Mutational analysis of a nanobody designed against an SMI1/KNR4 family protein

The target was an SMI1/KNR4 family protein from Roseibium, possibly a single domain of it.

Target sequence: MVSIKRWSKEASASKIEEFQQKIGAELPADYVDFLATYNGASFPLDAGFEDEVNEASWPVMMLYHISNTEADLTDDKYTGRFMGWNVLNNTEEMRGQFHLPNGYLCIGRAHEHALIILEISSGALYYFVEQEIENVEDFKEKMVLMANSFSKYWGGLVDEYPIY

Starting nanobody, numbered sequentially like the target: QVQLVESGGGLVQAGGSLRLSCAASGSTYDVDIMGWYRQAPGKQRELVATIIIDGFTEYADSVKGRFTISRDNAKNTVYLQMNSLKPEDTAVYYCRHTVITNKKYYSYWGQGTQVTVSS

A model of the two together, with the target as the first chain:
Amino acid sequence: MVSIKRWSKEASASKIEEFQQKIGAELPADYVDFLATYNGASFPLDAGFEDEVNEASWPVMMLYHISNTEADLTDDKYTGRFMGWNVLNNTEEMRGQFHLPNGYLCIGRAHEHALIILEISSGALYYFVEQEIENVEDFKEKMVLMANSFSKYWGGLVDEYPIY
Amino acid sequence: QVQLVESGGGLVQAGGSLRLSCAASGSTYDVDIMGWYRQAPGKQRELVATIIIDGFTEYADSVKGRFTISRDNAKNTVYLQMNSLKPEDTAVYYCRHTVITNKKYYSYWGQGTQVTVSS
């Protein structure tokens, strides 16, 4: 199990339903389990997803929360920064800045300007490095598939990813 | 195998400045990030600053306002201007080159350059 720093109160069933209504879609069940258990997590500097089959590794820094009040956050030294590190705000920023399509969420980030993207319909996770993006087609070409489900991604997180 | 060569380290008194540089050999990549990490004795390596080829930058909180990262894309060289140096900046500084190509993430490290800030 990867080392996890928690900094947010788990999301209640009603908070998750409210979020799903806001985005107009039902979330993958395994991602819902993450929200209901952690609702935000930070990882060690060298943490990442290891895909041994493809001999690939993908860094991670944190996964975002869906909280909308400071009362849901549990680490006072990070409260102001953590309110900005939520799924909805970061998804909306990516839609404006990088043409993130509907049906995708920005659910986390890695060091070195990278973002972690969930495709709602499939549950697939992608790695995206911030860069100039001209349109939706360009954005989709620049995403790189990491895992076909949140469960596969989550189960493959390690404290020190290998460099292939 | 990409080779990264750091230069510009050395000994400096607190309040002083140093400029590190790192040249990479390489070709065109889908994603191209250069940066600096540091490791003090007995501590974990930490990010100092990164820059993407199109100019996005990231800094550790501990160096914001004092350090500036820049790159010369024609020379494939990254620079770290370190001002107002403090003894806690003493570390080996490593250049890192991160690329994505053929749908895979690769990263390469330099051999390191010592920066020592005397009180």

All structures and binding outcomes described here were computed, and none was measured.

Variant 1. After I33Y in CDR1, the predicted affinity was far lower than that of the starting nanobody, the first template. Ile33 had packed against target Glu112, whereas the tyrosine variant could not be placed reliably on the target. The larger ring may have been hard to accommodate in these surroundings, although no modelled contacts were available to confirm this.

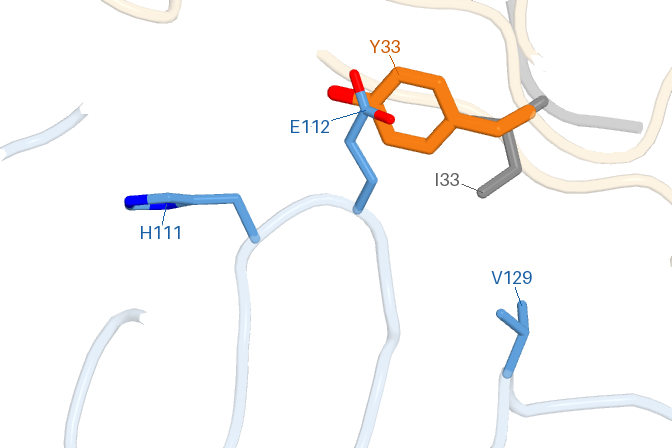
I33Y overlaid on the template's pose, with the old side chain in gray, the new one in orange, and target His111, Glu112 and Val129 in blue. Each close-up shows one of several predicted models, with close polar atoms joined by dashes; the description keeps to bonds found in a majority of the models.

Variant 2. As a result of Y105L in CDR3, predicted affinity increased. Leu105 lay against target Trp58, Pro59 and Tyr127, just as the tyrosine had, while a salt bridge between framework Asp61 and target Arg81 disappeared. The contacts did not account for the gain, but it suggested that a compact aliphatic side chain suited this largely nonpolar patch. The variant became the template.

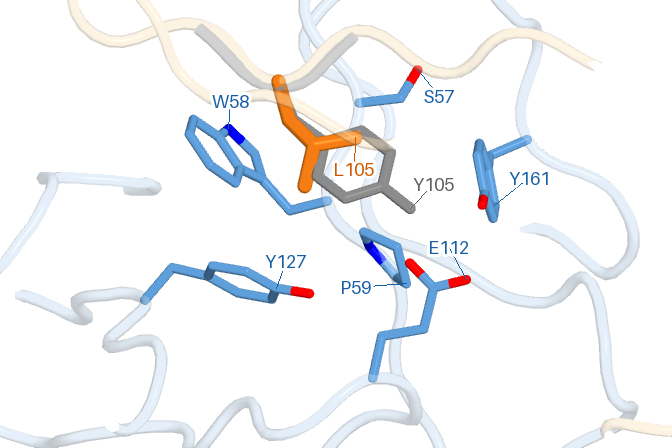
Y105L beside target Trp58, Pro59 and Tyr127.

Variant 3. The prediction for I100F, also in CDR3, was a large loss of binding. Ile100 had rested on target Tyr127, and with phenylalanine no dependable binding pose emerged. An aromatic neighbour does not necessarily call for an aromatic partner, and the rigid ring may have fitted less readily than the branched chain. The template was retained.

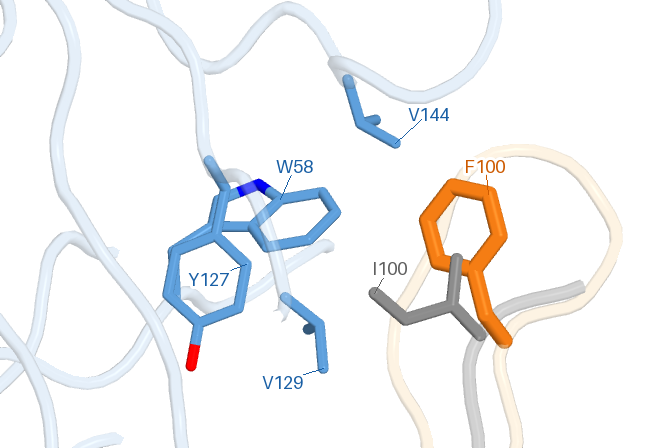
I100F overlaid on the template's pose, near target Trp58, Tyr127, Val129 and Val144.

Variant 4. Taken alone on the Leu105 template, I33Y was expected to bind much less tightly. Isoleucine's contact with target Glu112 again gave way to a complex that could not be modelled with confidence. The improvement in CDR3 had evidently not made this CDR1 mutation acceptable, and it was discarded.

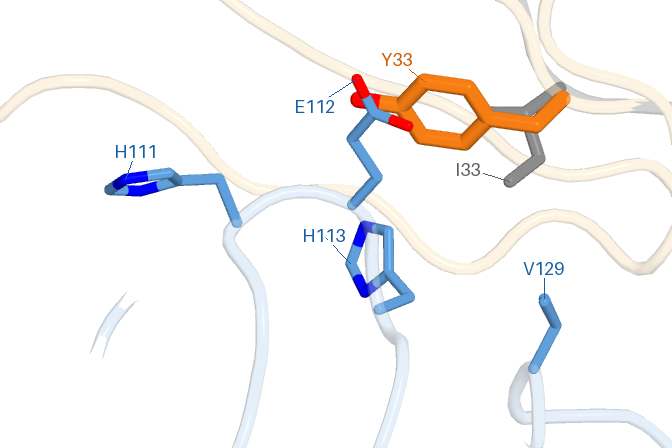
I33Y among target His111, Glu112, His113 and Val129.

Variant 5. Modelled affinity following I52T in CDR2 turned out far higher. Thr52 preserved the packing on target His113. Nearby, binder Ile33 now reached target Val129, and binder Asp54 packed against target Glu132 and hydrogen-bonded to its backbone. Threonine is branched like isoleucine but smaller and more polar, which plausibly let the loops settle closer to this polar surface. The new template carried I52T/Y105L.

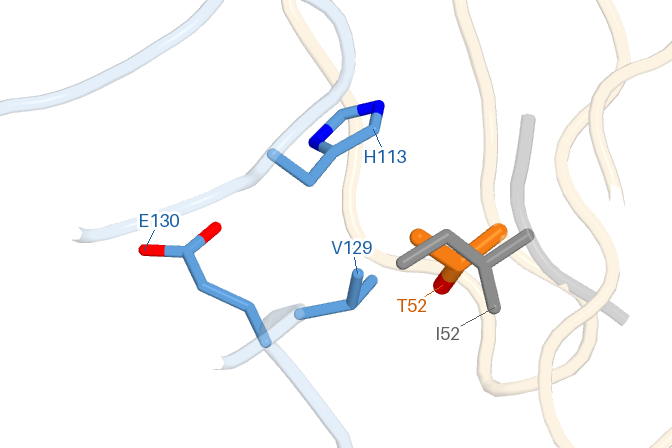
I52T beside target His113, Val129 and Glu130.

Variant 6. Applied to the template, D54G/F56S/S107D strongly disfavored predicted binding. In CDR2, Asp54 had touched target Gln131 and Glu132, bonding to the latter's backbone despite their like charges, but glycine made no lasting contact. Phe56 had covered target Phe98, Glu130 and Gln131, whereas serine only grazed His113 and Glu130. In CDR3, Asp107 hydrogen-bonded to target Tyr161, which serine had merely brushed. Binder Tyr37 also lost its packing on target Glu112, and binder Glu58 its bond to that residue's backbone. Stripping CDR2 of contacts was a likely cause, but the three effects could not be separated, and none of the mutations was kept.

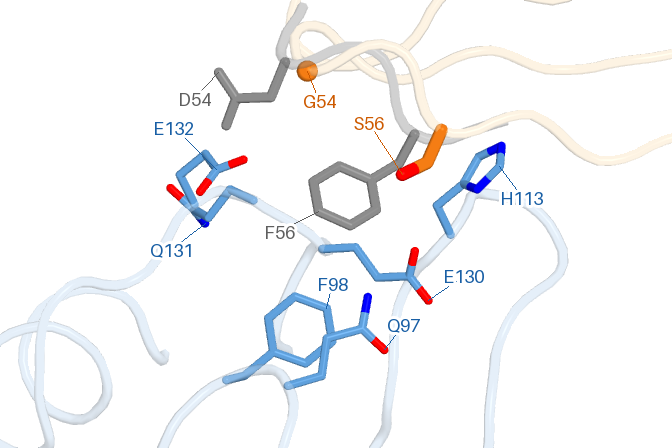
F56S and D54G near target Phe98, His113, Glu130, Gln131 and Glu132.

Variant 7. After I33Y on the I52T/Y105L template, the computed affinity was far lower. This time a complex was obtained, in which Tyr33 kept isoleucine's packing on target Glu112 and Val129 and added a hydrogen bond to Glu112. These contacts did not explain the loss, and they illustrated that an extra hydrogen bond need not improve a design. The template stood.

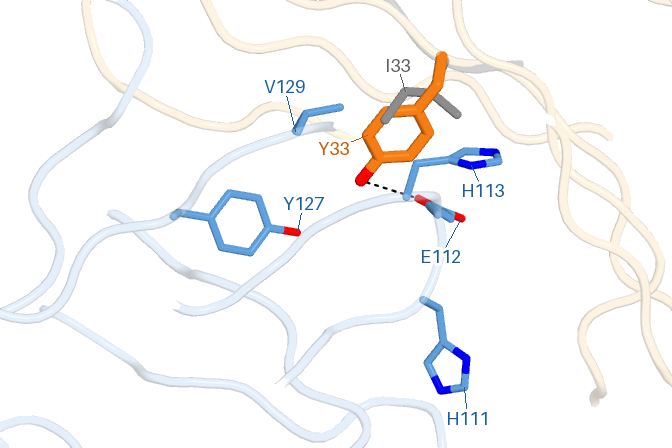
I33Y near target Glu112, His113 and Val129.

Variant 8. As a result of I33F, predicted affinity fell sharply. Phe33 touched target Glu112 and Val129, as isoleucine had, and binder Arg96 gained packing on Glu112. Since phenylalanine lacks tyrosine's hydroxyl and also fared badly, the ring itself seemed to be the difficulty in this template, though the contacts did not reveal why. Isoleucine was retained.

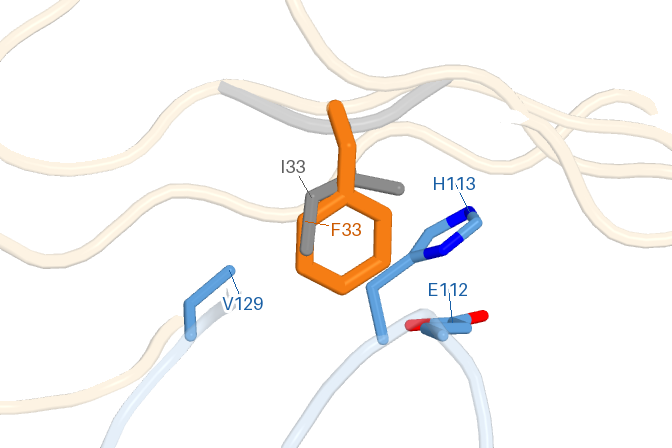
I33F beside target Glu112, His113 and Val129.

Variant 9. The prediction for I33Y/E58K/Y108W was a gain in binding. Tyr33 packed on target His113 as well as Glu112 and Val129. In CDR2, Glu58 had hydrogen-bonded to the backbone of target Glu112, whereas Lys58 packed against that residue and lay near the like-charged target Arg109. Neither tyrosine nor tryptophan at CDR3 position 108 engaged the target consistently. The backbone of binder Ile51 gained a hydrogen bond to His113, while binder Thr98 lost one to Glu112.

Because I33Y had been unfavorable alone, its effect apparently depended on the accompanying mutations. Replacing a negative charge with a positive one beside Glu112 may have helped, but no mutation could be credited individually. All three entered the template.

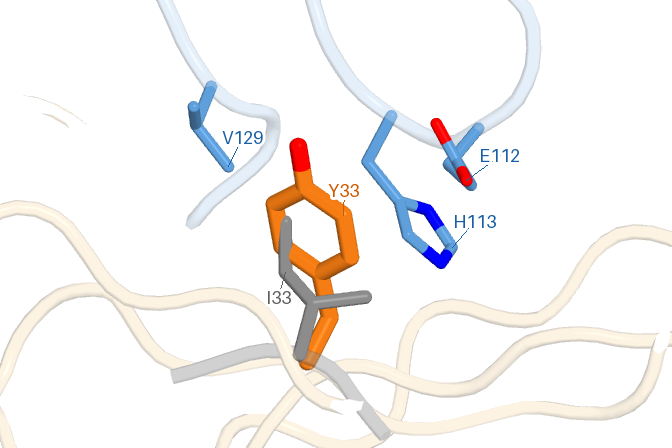
I33Y against target Glu112, His113 and Val129.

Variant 10. Taken alone, the I100L variant was expected to bind about as tightly as the template. Ile100 had packed on target Trp58 and Tyr127, and leucine kept Trp58 while exchanging Tyr127 for Val144. Considered alongside I100F, this suggested that the hydrophobic patch accepted either aliphatic isomer more readily than a ring. The template kept Ile100.

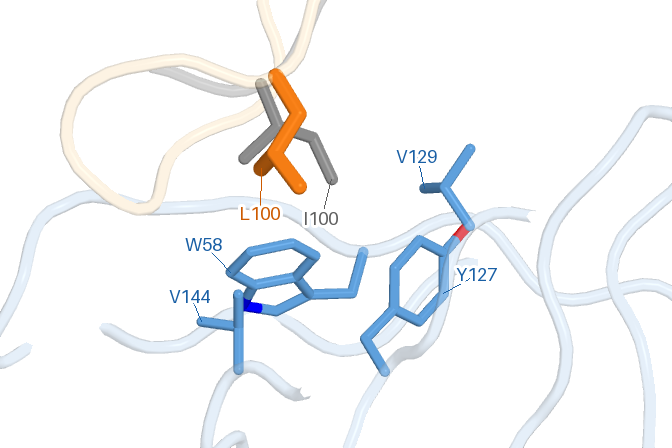
I100L among target Trp58, Tyr127, Val129 and Val144.

Variant 11. Predicted affinity following S107E turned out far lower. Ser107 had made only glancing contact with target Ile163, yet the glutamate variant yielded no trustworthy pose. So small a contact could not explain the result, although added negative charge may have been unwelcome on a target rich in acidic residues. The mutation was dropped.

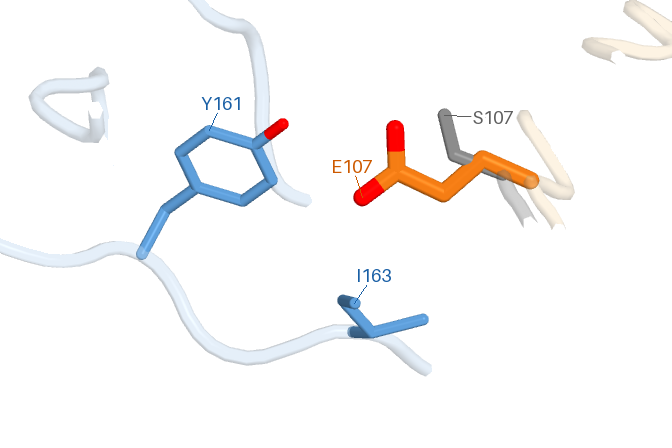
S107E overlaid on the template's pose, near target Tyr161 and Ile163.

Variant 12. Applied to the template, K104E in CDR3 strongly disfavored modelled binding. Lys104 had hydrogen-bonded to the backbone of target Asn54, and after the charge reversal the binding mode was uncertain. Glutamate cannot donate a hydrogen bond as lysine does, and it may also have been repelled by the adjacent target Glu55. Lysine was retained.

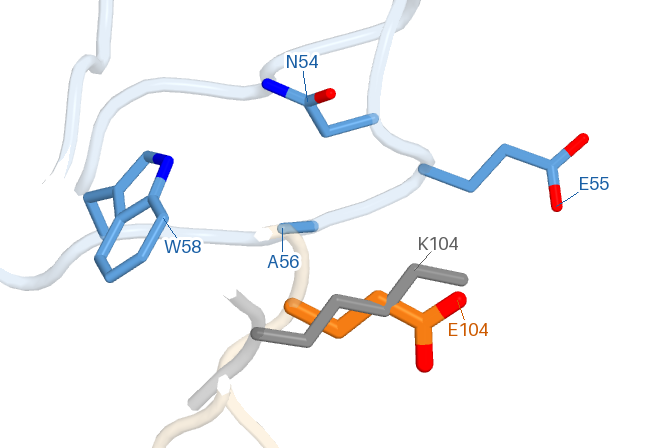
K104E near target Asn54, Glu55, Ala56 and Trp58.

Variant 13. After R96D in CDR3, the predicted affinity was far lower. Arg96 had hydrogen-bonded to target Tyr161 and, in the starting design, had also formed a salt bridge with target Glu112. The aspartate variant gave no convincing complex. Its short acidic side chain probably lacked the reach for Tyr161 and brought a negative charge near Glu112. The template was unchanged.

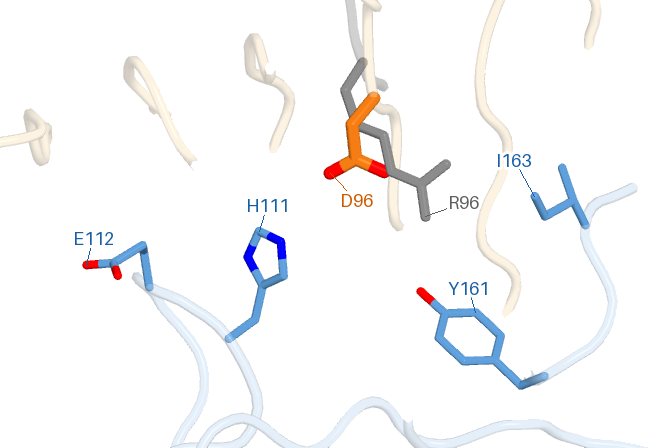
R96D near target His111, Glu112, Tyr161 and Ile163.

Variant 14. As a result of R96W, computed affinity decreased steeply. Tryptophan replaced the arginine that had bonded to target Tyr161, and again the nanobody could not be positioned reliably. Since a bulky neutral residue fared poorly too, repulsion was unlikely to be the whole explanation at this position. Arginine's flexible reach and positive charge both seemed useful, and it was kept.

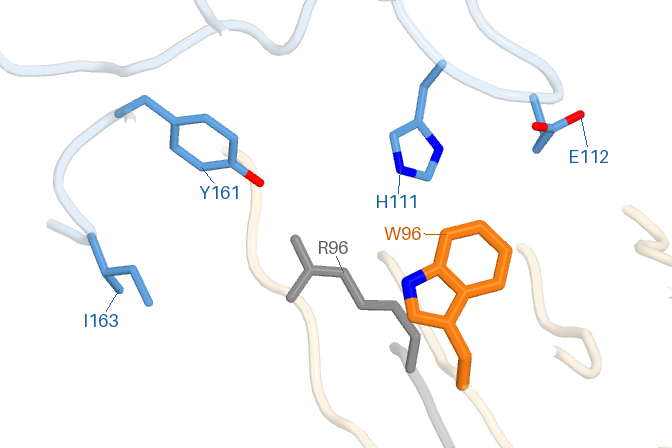
R96W near target His111, Glu112, Tyr161 and Ile163.

Variant 15. The prediction for Y33A/T50S/K58A was a large loss of binding. Ala33 scarcely reached target Glu112, where tyrosine had packed on Glu112, His113 and Val129. In CDR2, Ser50 still touched Glu112 and hydrogen-bonded to His113, but lacked threonine's packing on the histidine. Ala58 gave up lysine's packing on Glu112 and its proximity to target Arg109. The backbones of binder residues 50, 56 and 58 gained hydrogen bonds to His113, binder Thr98 bonded to Glu112, and binder Tyr37 touched target Leu45. These additions apparently failed to offset the packing lost by shortening three side chains at once, and the variant was set aside.

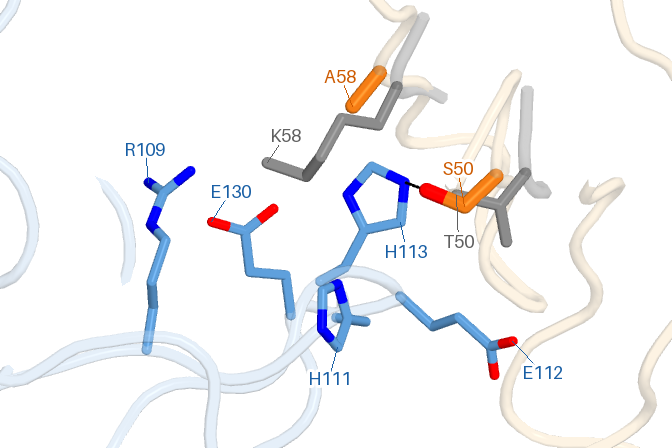
T50S and K58A near target Arg109, Glu112, His113 and Glu130.

Variant 16. Taken alone, F56L was expected to bind less tightly than the template. Phe56 had spanned target Phe98, Glu130, Gln131 and Glu132, whereas leucine reached only Glu130. Binder Ile51 lost its backbone bond to target His113, binder Asp54 left target Gln131, and binder Lys58 shifted its packing from target Glu112 to His113. The broad ring therefore seemed to cover this surface and steady CDR2 in a way that leucine could not. Phenylalanine was retained.

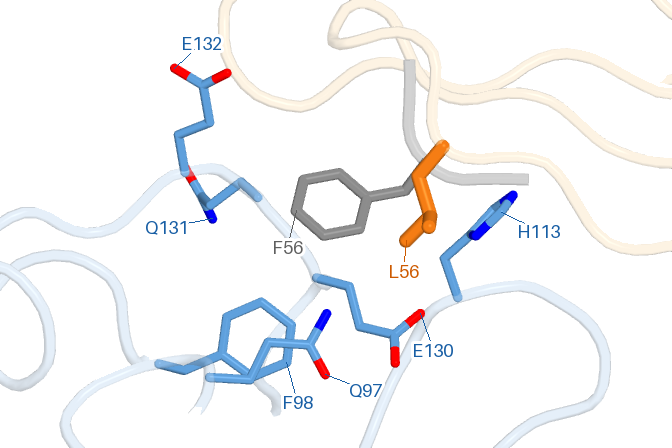
F56L near target Phe98, His113, Glu130, Gln131 and Glu132.

The best design overall was variant 9, carrying I33Y/I52T/E58K/Y105L/Y108W. It had a confidently modelled interface and was predicted to bind far better than the starting nanobody.

Final sequence: QVQLVESGGGLVQAGGSLRLSCAASGSTYDVDYMGWYRQAPGKQRELVATITIDGFTKYADSVKGRFTISRDNAKNTVYLQMNSLKPEDTAVYYCRHTVITNKKLYSWWGQGTQVTVSS

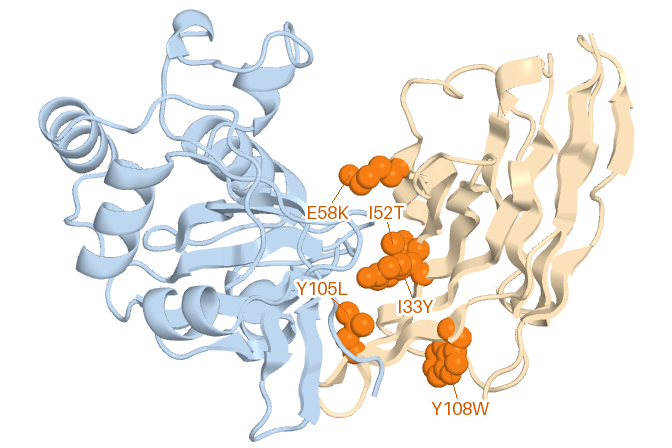
The final complex, with the target in pale blue, the binder in pale orange, and side chains differing from the start as orange spheres.

The modelled interface centred on target Glu112 and His113, surrounded by binder Tyr33, Tyr37, Thr50, Thr52 and Lys58, with a backbone hydrogen bond from Ile51. Here the predictions favored a small polar threonine over isoleucine at position 52, and accepted tyrosine at 33 only in the company of Lys58 and Trp108. Alongside, they favored an aromatic ring at 56 to cover target Phe98 and Glu130 to Glu132, with binder Asp54 bonding to the Glu132 backbone.

On the hydrophobic patch around target Trp58, Pro59 and Tyr127, the predictions favored aliphatic side chains: leucine at binder position 105, and isoleucine or leucine at 100. They also favored the basic hydrogen-bond donors Arg96 and Lys104, directed at target Tyr161 and the Asn54 backbone. They argued against acidic residues at binder positions 96, 104 and 107, rings at 96 and 100, a ring introduced alone at 33, and trimming the side chains that packed around the target's Glu112, His113 and Phe98.